User: A leucine in a loop of Burkholderia ambifaria acylphosphatase sits among several heavy-chain side chains of my antibody Fv. Which replacements suit this target?

Target: MSRNELDERIETYYVRVRGVVQGVGFRHATVREAHALKLRGWVANLEDGSVEAMIQGPGAQIDRMLAWLRHGPPAARVTEVTFEERLIERRFDRFQQQ

Starting Fv: VH: QVQLQESGPGLVKPSETLSLTCTVSGFSVSSGASHWVRQAPGKGLEWLGVIDSEGDAIYNTPFTSRLTISVDTSKNQFSLKLSSVTAADTAVYYCARRPRHYLLHWGQGTLVTVSS VL: EIVLTQSPDFQSVTPKEKVTITCRASQSVSDYLHWYQQKPDQSPKLLIKHASTLHSGIPSRFSGSGSGTDFTLTINSLEAEDAATYYCQQMNRYPFTFGQGTKLEIK

A model of the two together, with the target as the first chain:
């Protein structure tokens, strides 16, 4: 199992989450989930009421994060999650709220 | 419905630049990675490269000096320029897009012939 | 870069027979190996994703197996409409690569 993890691709995804997602603890919950999944990157609010994030890590953990983002914390109402792979070589060293 | 449509000249002279555009409808170019793939007549598929909506690209090794992929988010398009073409660049060119790890949406393909 | 070698290059088969196509990767691609079908004058069409997951709408006579370096596409009880060229593709490491293709004809 650990040797298969050494073969896994590290991926970077830009994610946009829409709905009732600001003012509901979304960013704080996202940081907690990312830490649990050992993902790196950041999460931030946008002026249009949506949440954006950059998530970096193995594909399996990215899939789990994307699935979690479709629901968010209990007070959130997520209507749409969109994502795009970002083709950067930069490695983030933590996951933080911005 | 997601649709991809390649457009551009079907005939290009040797040593000139091959230029194609992929127009995306039903989905934003900012919501997935954009790829170019080609297929010479009677031959196999060859992956050329990928671009994200920020303009960062990765190219297949033989093409790094001649290939440029670009994106125009305001027109929902991405493009290919291949410089210094020869007859070996005659192929059907496909644009394709993926949500994650596999190419799901493909254009119809457009034949580009390199000939005098 | 990762080279994918398919076998066979070409096969002429009788309807209702079982067909097996292999794809060998020069390095591990985990399960980031996908299968496409291409009929003459058409774009490639996704059949199998992640080595063994059948894409929505693909008939159950198609199946895939394998992980790492050795992969197999199987067509049970071949139908005439399955005459096409089949490609494996890895998307585990850049540059992404395709196998050379396997052309199936029905006879």
């Amino acid at each position: 199992m650990s040797r298969n993890e050494l073969d896994e691709r590290i991926e970077t995804y830009y994610v946009r989450v829409r709905g009732v997602v600001q003012g509901v603890g979304f960013r704080h919950a996202t940081v907690r989930e990312a830490h649990a999944l050992k993902l790196r990157g950041w999460v931030a609010n946008l002026e249009d009421g949506s949440v954006e994030a950059m998530i970096q890590g193995p594909g399996a953990q990215i899939d789990r994060m994307l699935a979690w983002l479709r629901h968010g914390p209990p007070a959130a109402r997520v209507t749409e999650v969109t994502f795009e792979e970002r083709l950067i070589e930069r490695r983030f060293d933590r996951f933080q709220q911005q | 419905q997601v649709q991809l449509q390649e457009s551009g000249p079907g005939l290009v002279k040797p040593s000139e630049t091959l230029s194609l555009t992929c127009t995306v409808s039903g989905f934003s170019v900012s919501s997935g990675a954009s790829h170019w793939v080609r297929q010479a007549p009677g031959k196999g598929l060859e992956w050329l490269g990928v671009i994200d909506s920020e303009g960062d690209a990765i190219y297949n090794t033989p093409f790094t000096s001649r290939l440029t992929i670009s994106v125009d988010t305001s027109k929902n398009q991405f493009s290919l320029k291949l410089s210094s073409v020869t007859a070996a660049d005659t192929a059907v060119y496909y644009c394709a897009r993926r949500p994650r790890h596999y190419l799901l949406h493909w254009g119809q393909g457009t034949l580009v012939t390199v000939s005098s | 870069e990762i080279v994918l070698t398919q076998s066979p290059d070409f096969q002429s088969v009788t309807p209702k027979e079982k067909v097996t196509i292999t794809c060998r990767a020069s390095q591990s691609v985990s399960d980031y190996l996908h299968w496409y079908q291409q009929k003459p004058d058409q774009s490639p069409k996704l059949l199998i994703k992640h080595a063994s997951t059948l894409h929505s709408g693909i008939p159950s006579r198609f199946s895939g197996s394998g992980s790492g370096t050795d992969f197999t596409l199987t067509i049970n009880s071949l139908e005439a409409e399955d005459a096409a060229t089949y490609y494996c593709q890895q998307m585990n490491r850049y540059p992404f690569t395709f196998g050379q293709g396997t052309k199936l004809e029905i006879k």

Expert: That is target Leu87, numbering each chain sequentially rather than by an antibody scheme. All structures and outcomes here are computed predictions about the interface, not measurements.

User: Heavy-chain Ala33 grazes target Glu84, and heavy-chain Glu54 forms a salt bridge with target Arg86. Is A33L+E54V a gain or a loss for binding?

Expert: A predicted gain, so it becomes the parent sequence for the next trial. Leu33 rests against target Glu85 and Leu87, while Val54 touches Arg86 without the bridge. The added packing may outweigh that loss, though neither replacement is isolated here.

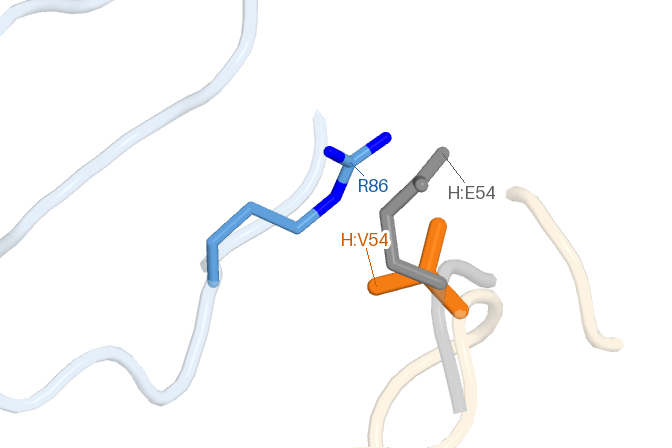
Heavy-chain E54V beside target Arg86, with the old side chain gray, the new one orange and the target blue. Here and below, any dashes link polar atoms that lie close in one sampled model; the text goes by what most predictions agree on, which may be fewer bonds.

User: Heavy-chain Asp52 hydrogen-bonds to the backbone of target Leu87, and heavy-chain Arg98 pairs with target Glu85. How would binding shift with D52E+R98K?

Expert: It is predicted to weaken. Both interactions persist, and Glu52 adds a salt bridge to target Arg86, but heavy-chain Val50 and His101 lose target Leu87 and Glu11, respectively. The altered side-chain lengths may disturb the fit.

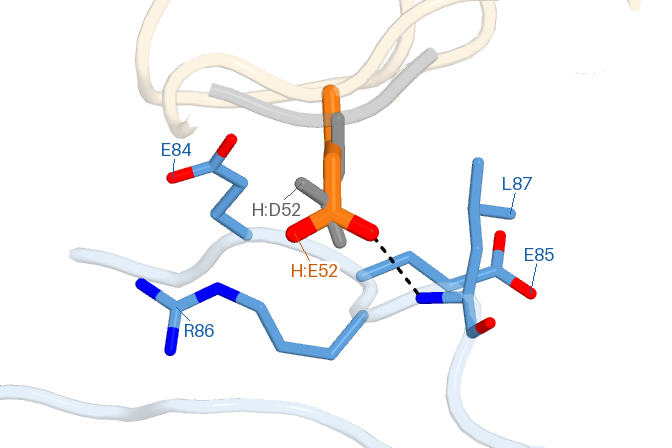
Heavy-chain D52E with target Glu84 through Leu87.

User: Heavy-chain Ser31 has no steady contact, while Asp52 holds target Leu87. Is heavy-chain S31E+D52L worth synthesizing for tighter binding?

Expert: No, predicted binding is far worse, and no reliable pose emerges. One possible cause is that a leucine side chain cannot make aspartate's hydrogen bond.

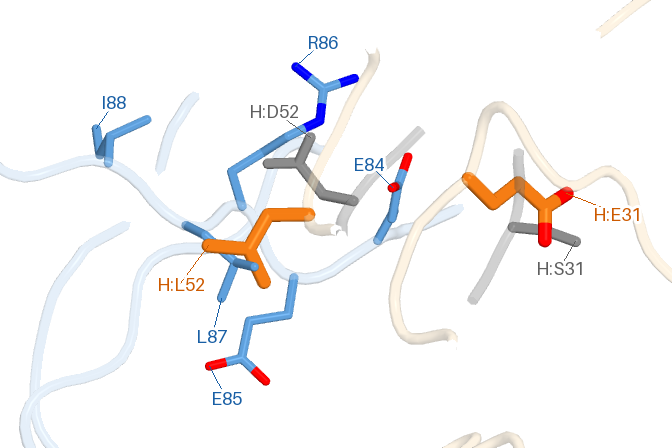
Heavy-chain S31E+D52L laid onto the parent sequence's pose, with target Glu84 through Ile88.

User: Heavy-chain Leu33 touches target Glu85 and Leu87. Is L33A better, worse or the same?

Expert: Worse, in the prediction. Alanine makes no steady contact, which suggests that leucine's reach itself contributes.

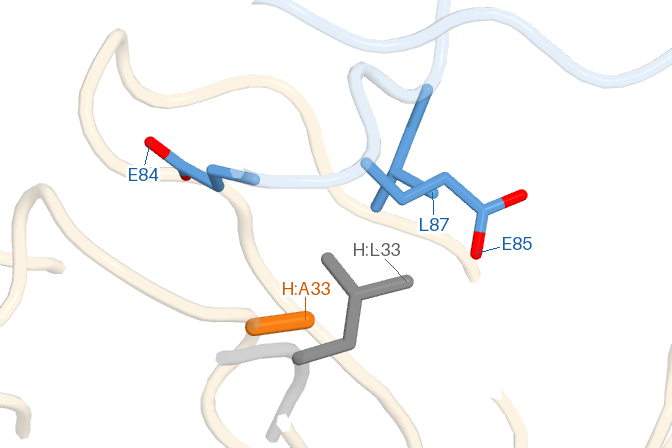
Heavy-chain L33A with target Glu84, Glu85 and Leu87.

User: Heavy-chain Val54 leans on target Arg86, and light-chain Tyr32 on target Arg9. Describe how V54Q+Y32H binds.

Expert: It is modelled to bind about like the parent sequence, which stays. Gln54 still touches Arg86, His32 has no steady contact, and heavy-chain His101 moves its hydrogen bond from target Glu11 to Asp63. Gains and losses may cancel.

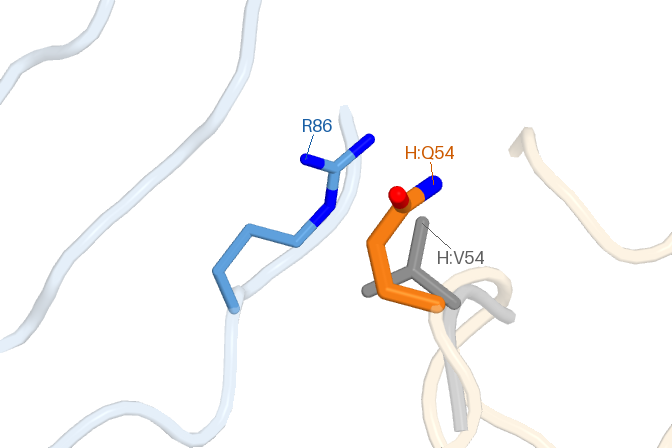
Heavy-chain V54Q beside target Arg86.

User: Heavy-chain Leu33 and Val50 both meet target Leu87. Sort L33V+V50I as stronger, weaker or unchanged.

Expert: A weaker predicted binder. Ile50 still meets Leu87, but Val33 reaches only target Glu85, so it is probably too short.

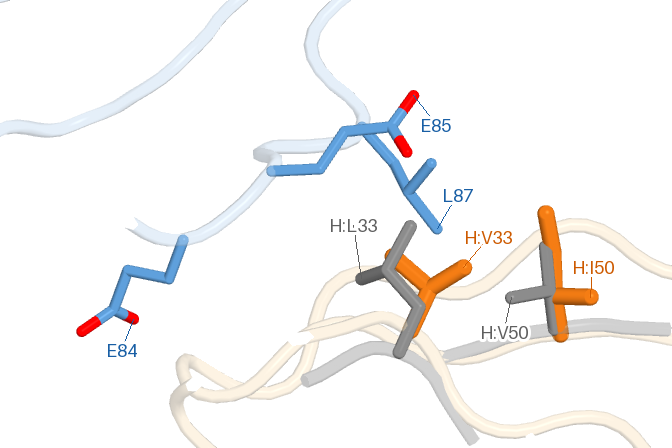
Heavy-chain L33V+V50I with target Glu84, Glu85 and Leu87.

User: Heavy-chain Asp52 and Asp56 also contact target Leu87. Is D52N+D56N a gain or a loss?

Expert: A large predicted loss, with no dependable pose. Asparagine is about aspartate's size, so lost charge or altered hydrogen bonding may be responsible, at either position.

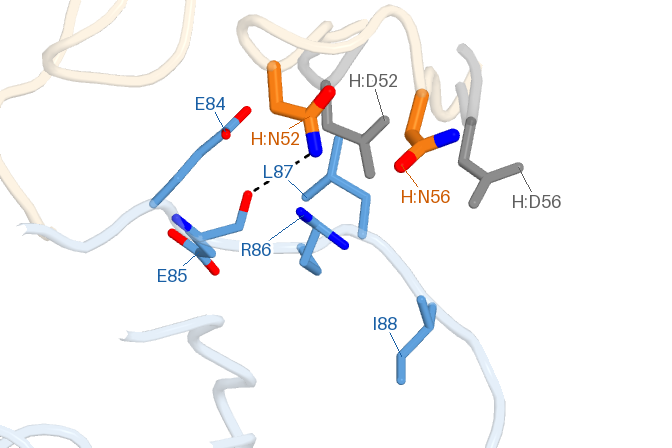
Heavy-chain D52N+D56N with target Glu84 through Ile88.

User: Light-chain Asn92 only brushes target Glu8 and Arg9. How would binding shift with N92F?

Expert: It is expected to strengthen, and N92F joins the parent sequence. Phe92 lies against target Asp7, Glu8 and Arg9. Even charged residues offer nonpolar carbons, which a broad ring can plausibly cover.

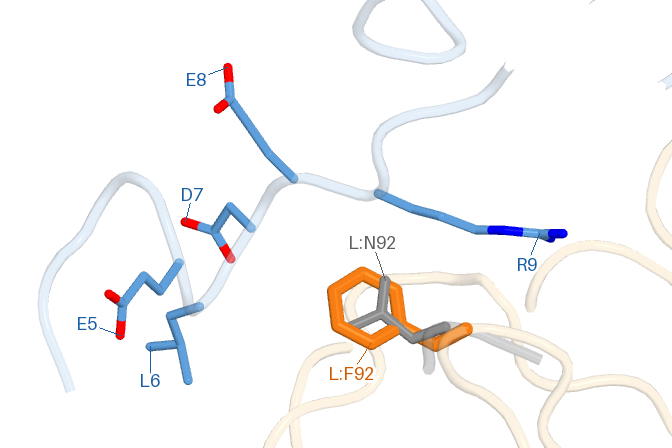
Light-chain N92F with target Glu5 through Arg9.

User: Heavy-chain Leu33 rests on target Glu85 and Leu87. Is L33R worth synthesizing?

Expert: No, it is predicted to bind far worse and cannot be placed reliably. Despite the nearby glutamate, a long charged side chain probably fits poorly beside Leu87.

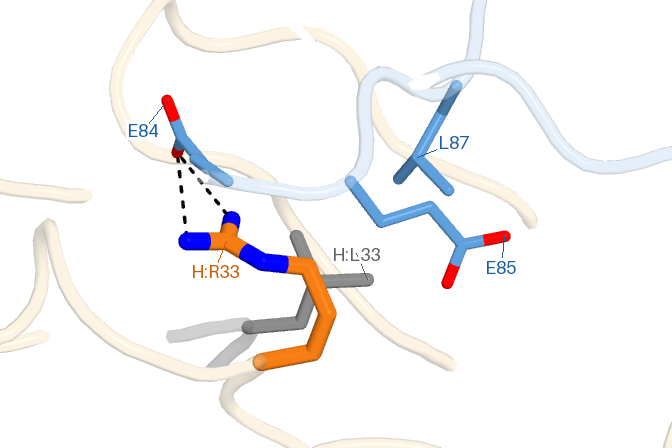
Heavy-chain L33R with target Glu84, Glu85 and Leu87.

User: Light-chain Phe92 covers target Asp7 through Arg9, and light-chain Arg93 skims target Glu5. Is F92N+R93S better, worse or the same?

Expert: Predicted to be worse. Asn92 hardly reaches Arg9, and Ser93 has no lasting contact. Losing the ring is the likely cause, given the N92F trial.

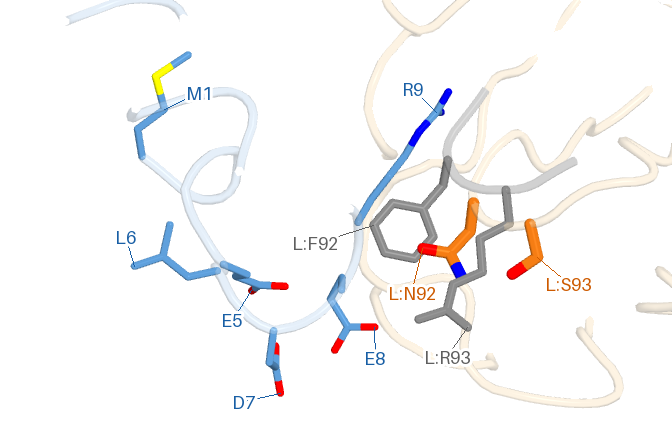
Light-chain F92N+R93S with target Glu5 through Arg9.

User: Heavy-chain Asp52 sits against target Arg86 and Leu87, while light-chain Arg93 just reaches target Glu5. Describe how D52F+R93Y binds.

Expert: Far more weakly than the parent sequence, by the prediction, and without a trustworthy pose. Phe52 may crowd the target loop while giving up a hydrogen bond, though Tyr93 could contribute.

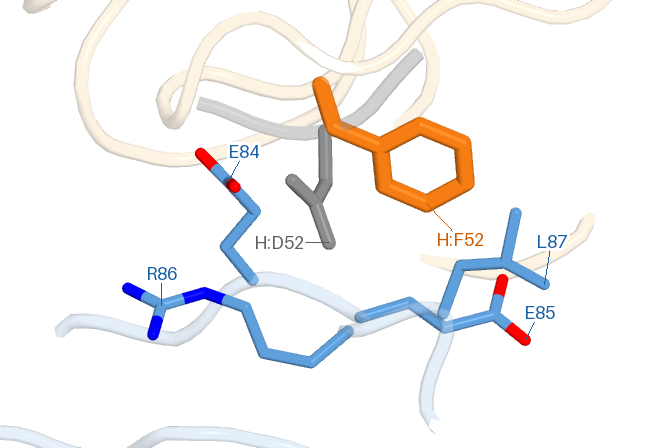
Heavy-chain D52F with target Glu84 through Leu87.

User: Light-chain Tyr32 touches target Arg9 and hydrogen-bonds to target Glu11. Is Y32N stronger, weaker or unchanged?

Expert: A weaker predicted binder. Asn32 holds neither contact, and heavy-chain His101 stops packing against Glu11. Yet the Y32H variant loses similar contacts without penalty, so contacts alone do not explain this. Keeping a ring may matter.

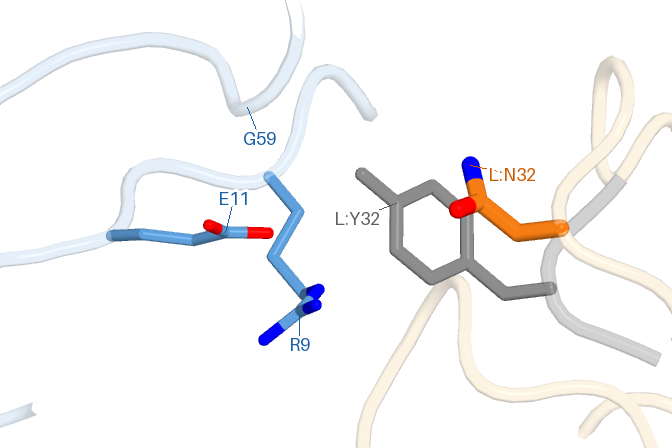
Light-chain Y32N with target Arg9, Glu11 and Gly59.

User: Heavy-chain Ile51 grazes target Leu87, and heavy-chain Ser53 hydrogen-bonds to target Glu84. Is I51Q+S53R a gain or a loss?

Expert: A computed loss. Gln51 remains peripheral and Arg53 forms a salt bridge with Glu84, while Leu87 trades heavy-chain Val50 for light-chain Tyr94. That rearrangement may cost more than the bridge provides.

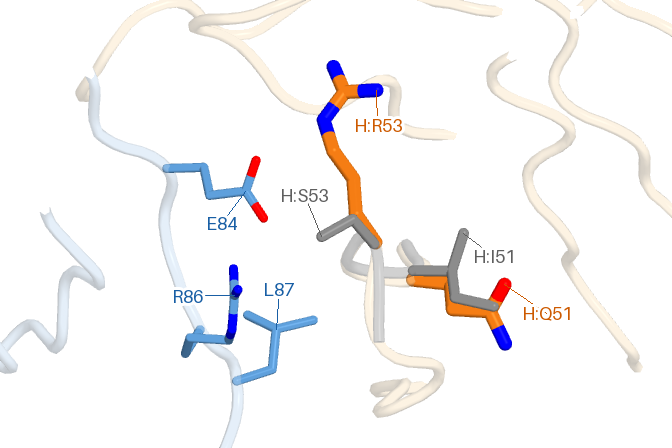
Heavy-chain I51Q+S53R with target Glu84, Arg86 and Leu87.

User: Heavy-chain Asp56 now only brushes target Leu87 and Ile88. Heavy-chain Arg98 pairs with target Glu85 but lies near target Arg9. How would binding shift with D56N+R98Q?

Expert: It is predicted to strengthen, and both replacements enter the parent sequence. Asn56 settles against Leu87, while Gln98 scarcely meets Arg9 or Glu85. Closer packing or less repulsion between arginines could explain it, and this trial cannot separate them.

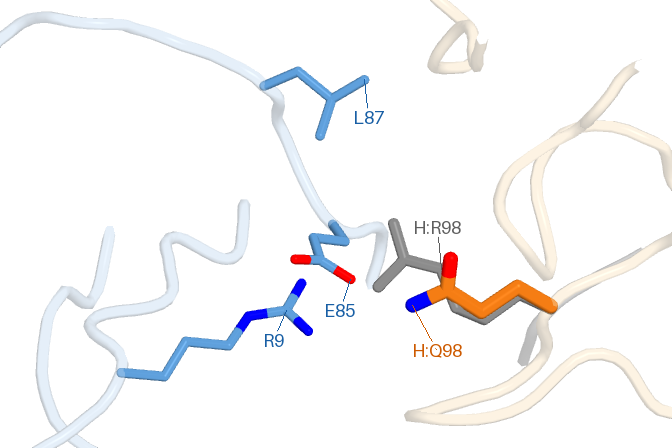
Heavy-chain R98Q with target Arg9, Glu85 and Leu87.

User: The backbone of light-chain Met91 hydrogen-bonds to target Arg9. Is M91I worth synthesizing?

Expert: Probably not. Predicted binding is about unchanged, so Met91 stays. Ile91 only grazes Arg9, perhaps offset by light-chain Tyr94 meeting target Leu87.

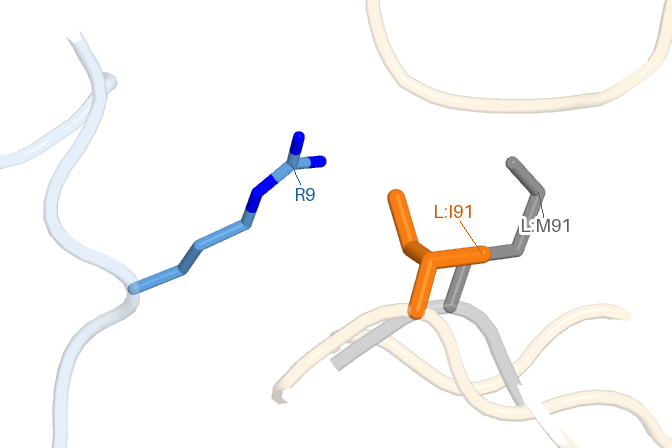
Light-chain M91I beside target Arg9.

User: Heavy-chain Asp52 still touches target Arg86 and bonds to the Leu87 backbone. Is D52Y better, worse or the same?

Expert: Far worse in the prediction, with no credible pose. This lone replacement suggests that the position needs aspartate's compact, charged side chain, consistent with every other variant there.

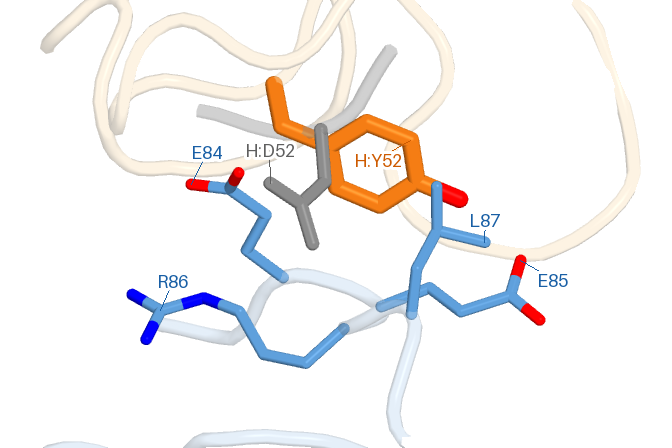
Heavy-chain D52Y with target Glu84 through Leu87.

User: Which design is best overall?

Expert: The one carrying heavy-chain A33L+E54V+D56N+R98Q and light-chain N92F. It is predicted to bind far better than the start, with a confidently modelled interface.

Its sequence: VH: QVQLQESGPGLVKPSETLSLTCTVSGFSVSSGLSHWVRQAPGKGLEWLGVIDSVGNAIYNTPFTSRLTISVDTSKNQFSLKLSSVTAADTAVYYCARQPRHYLLHWGQGTLVTVSS VL: EIVLTQSPDFQSVTPKEKVTITCRASQSVSDYLHWYQQKPDQSPKLLIKHASTLHSGIPSRFSGSGSGTDFTLTINSLEAEDAATYYCQQMFRYPFTFGQGTKLEIK

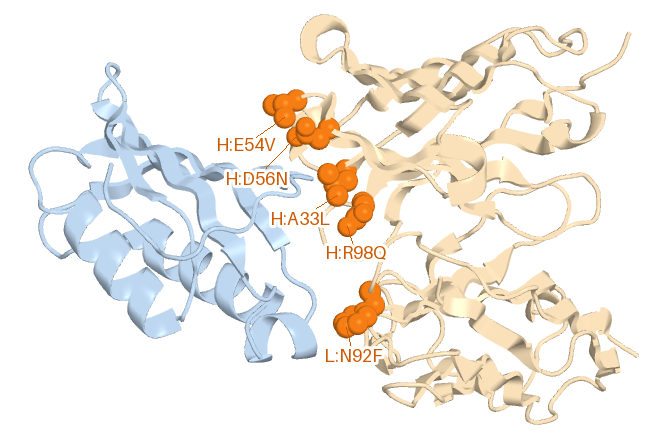
The whole final complex, target pale blue and binder pale orange, with side chains that differ from the start as orange spheres.

User: What does this target want from a binder?

Expert: The predictions favor surrounding target Leu87 with heavy-chain Leu33, Val50, Asn56 and Ile58, while heavy-chain Asp52 bonds to its backbone and Ser53 to target Glu84. Near target Arg9, they favor aromatic rings at light-chain positions 32 and 92, and possibly a neutral residue at heavy-chain 98. Heavy-chain Arg100 engages target Glu11, Tyr13 and Asp63, and heavy-chain His101 bonds to Glu11, though no trial tests either.

The predictions argue against replacing heavy-chain Asp52, shortening heavy-chain Leu33 or making it arginine, and adding salt bridges at the expense of the packing around Leu87.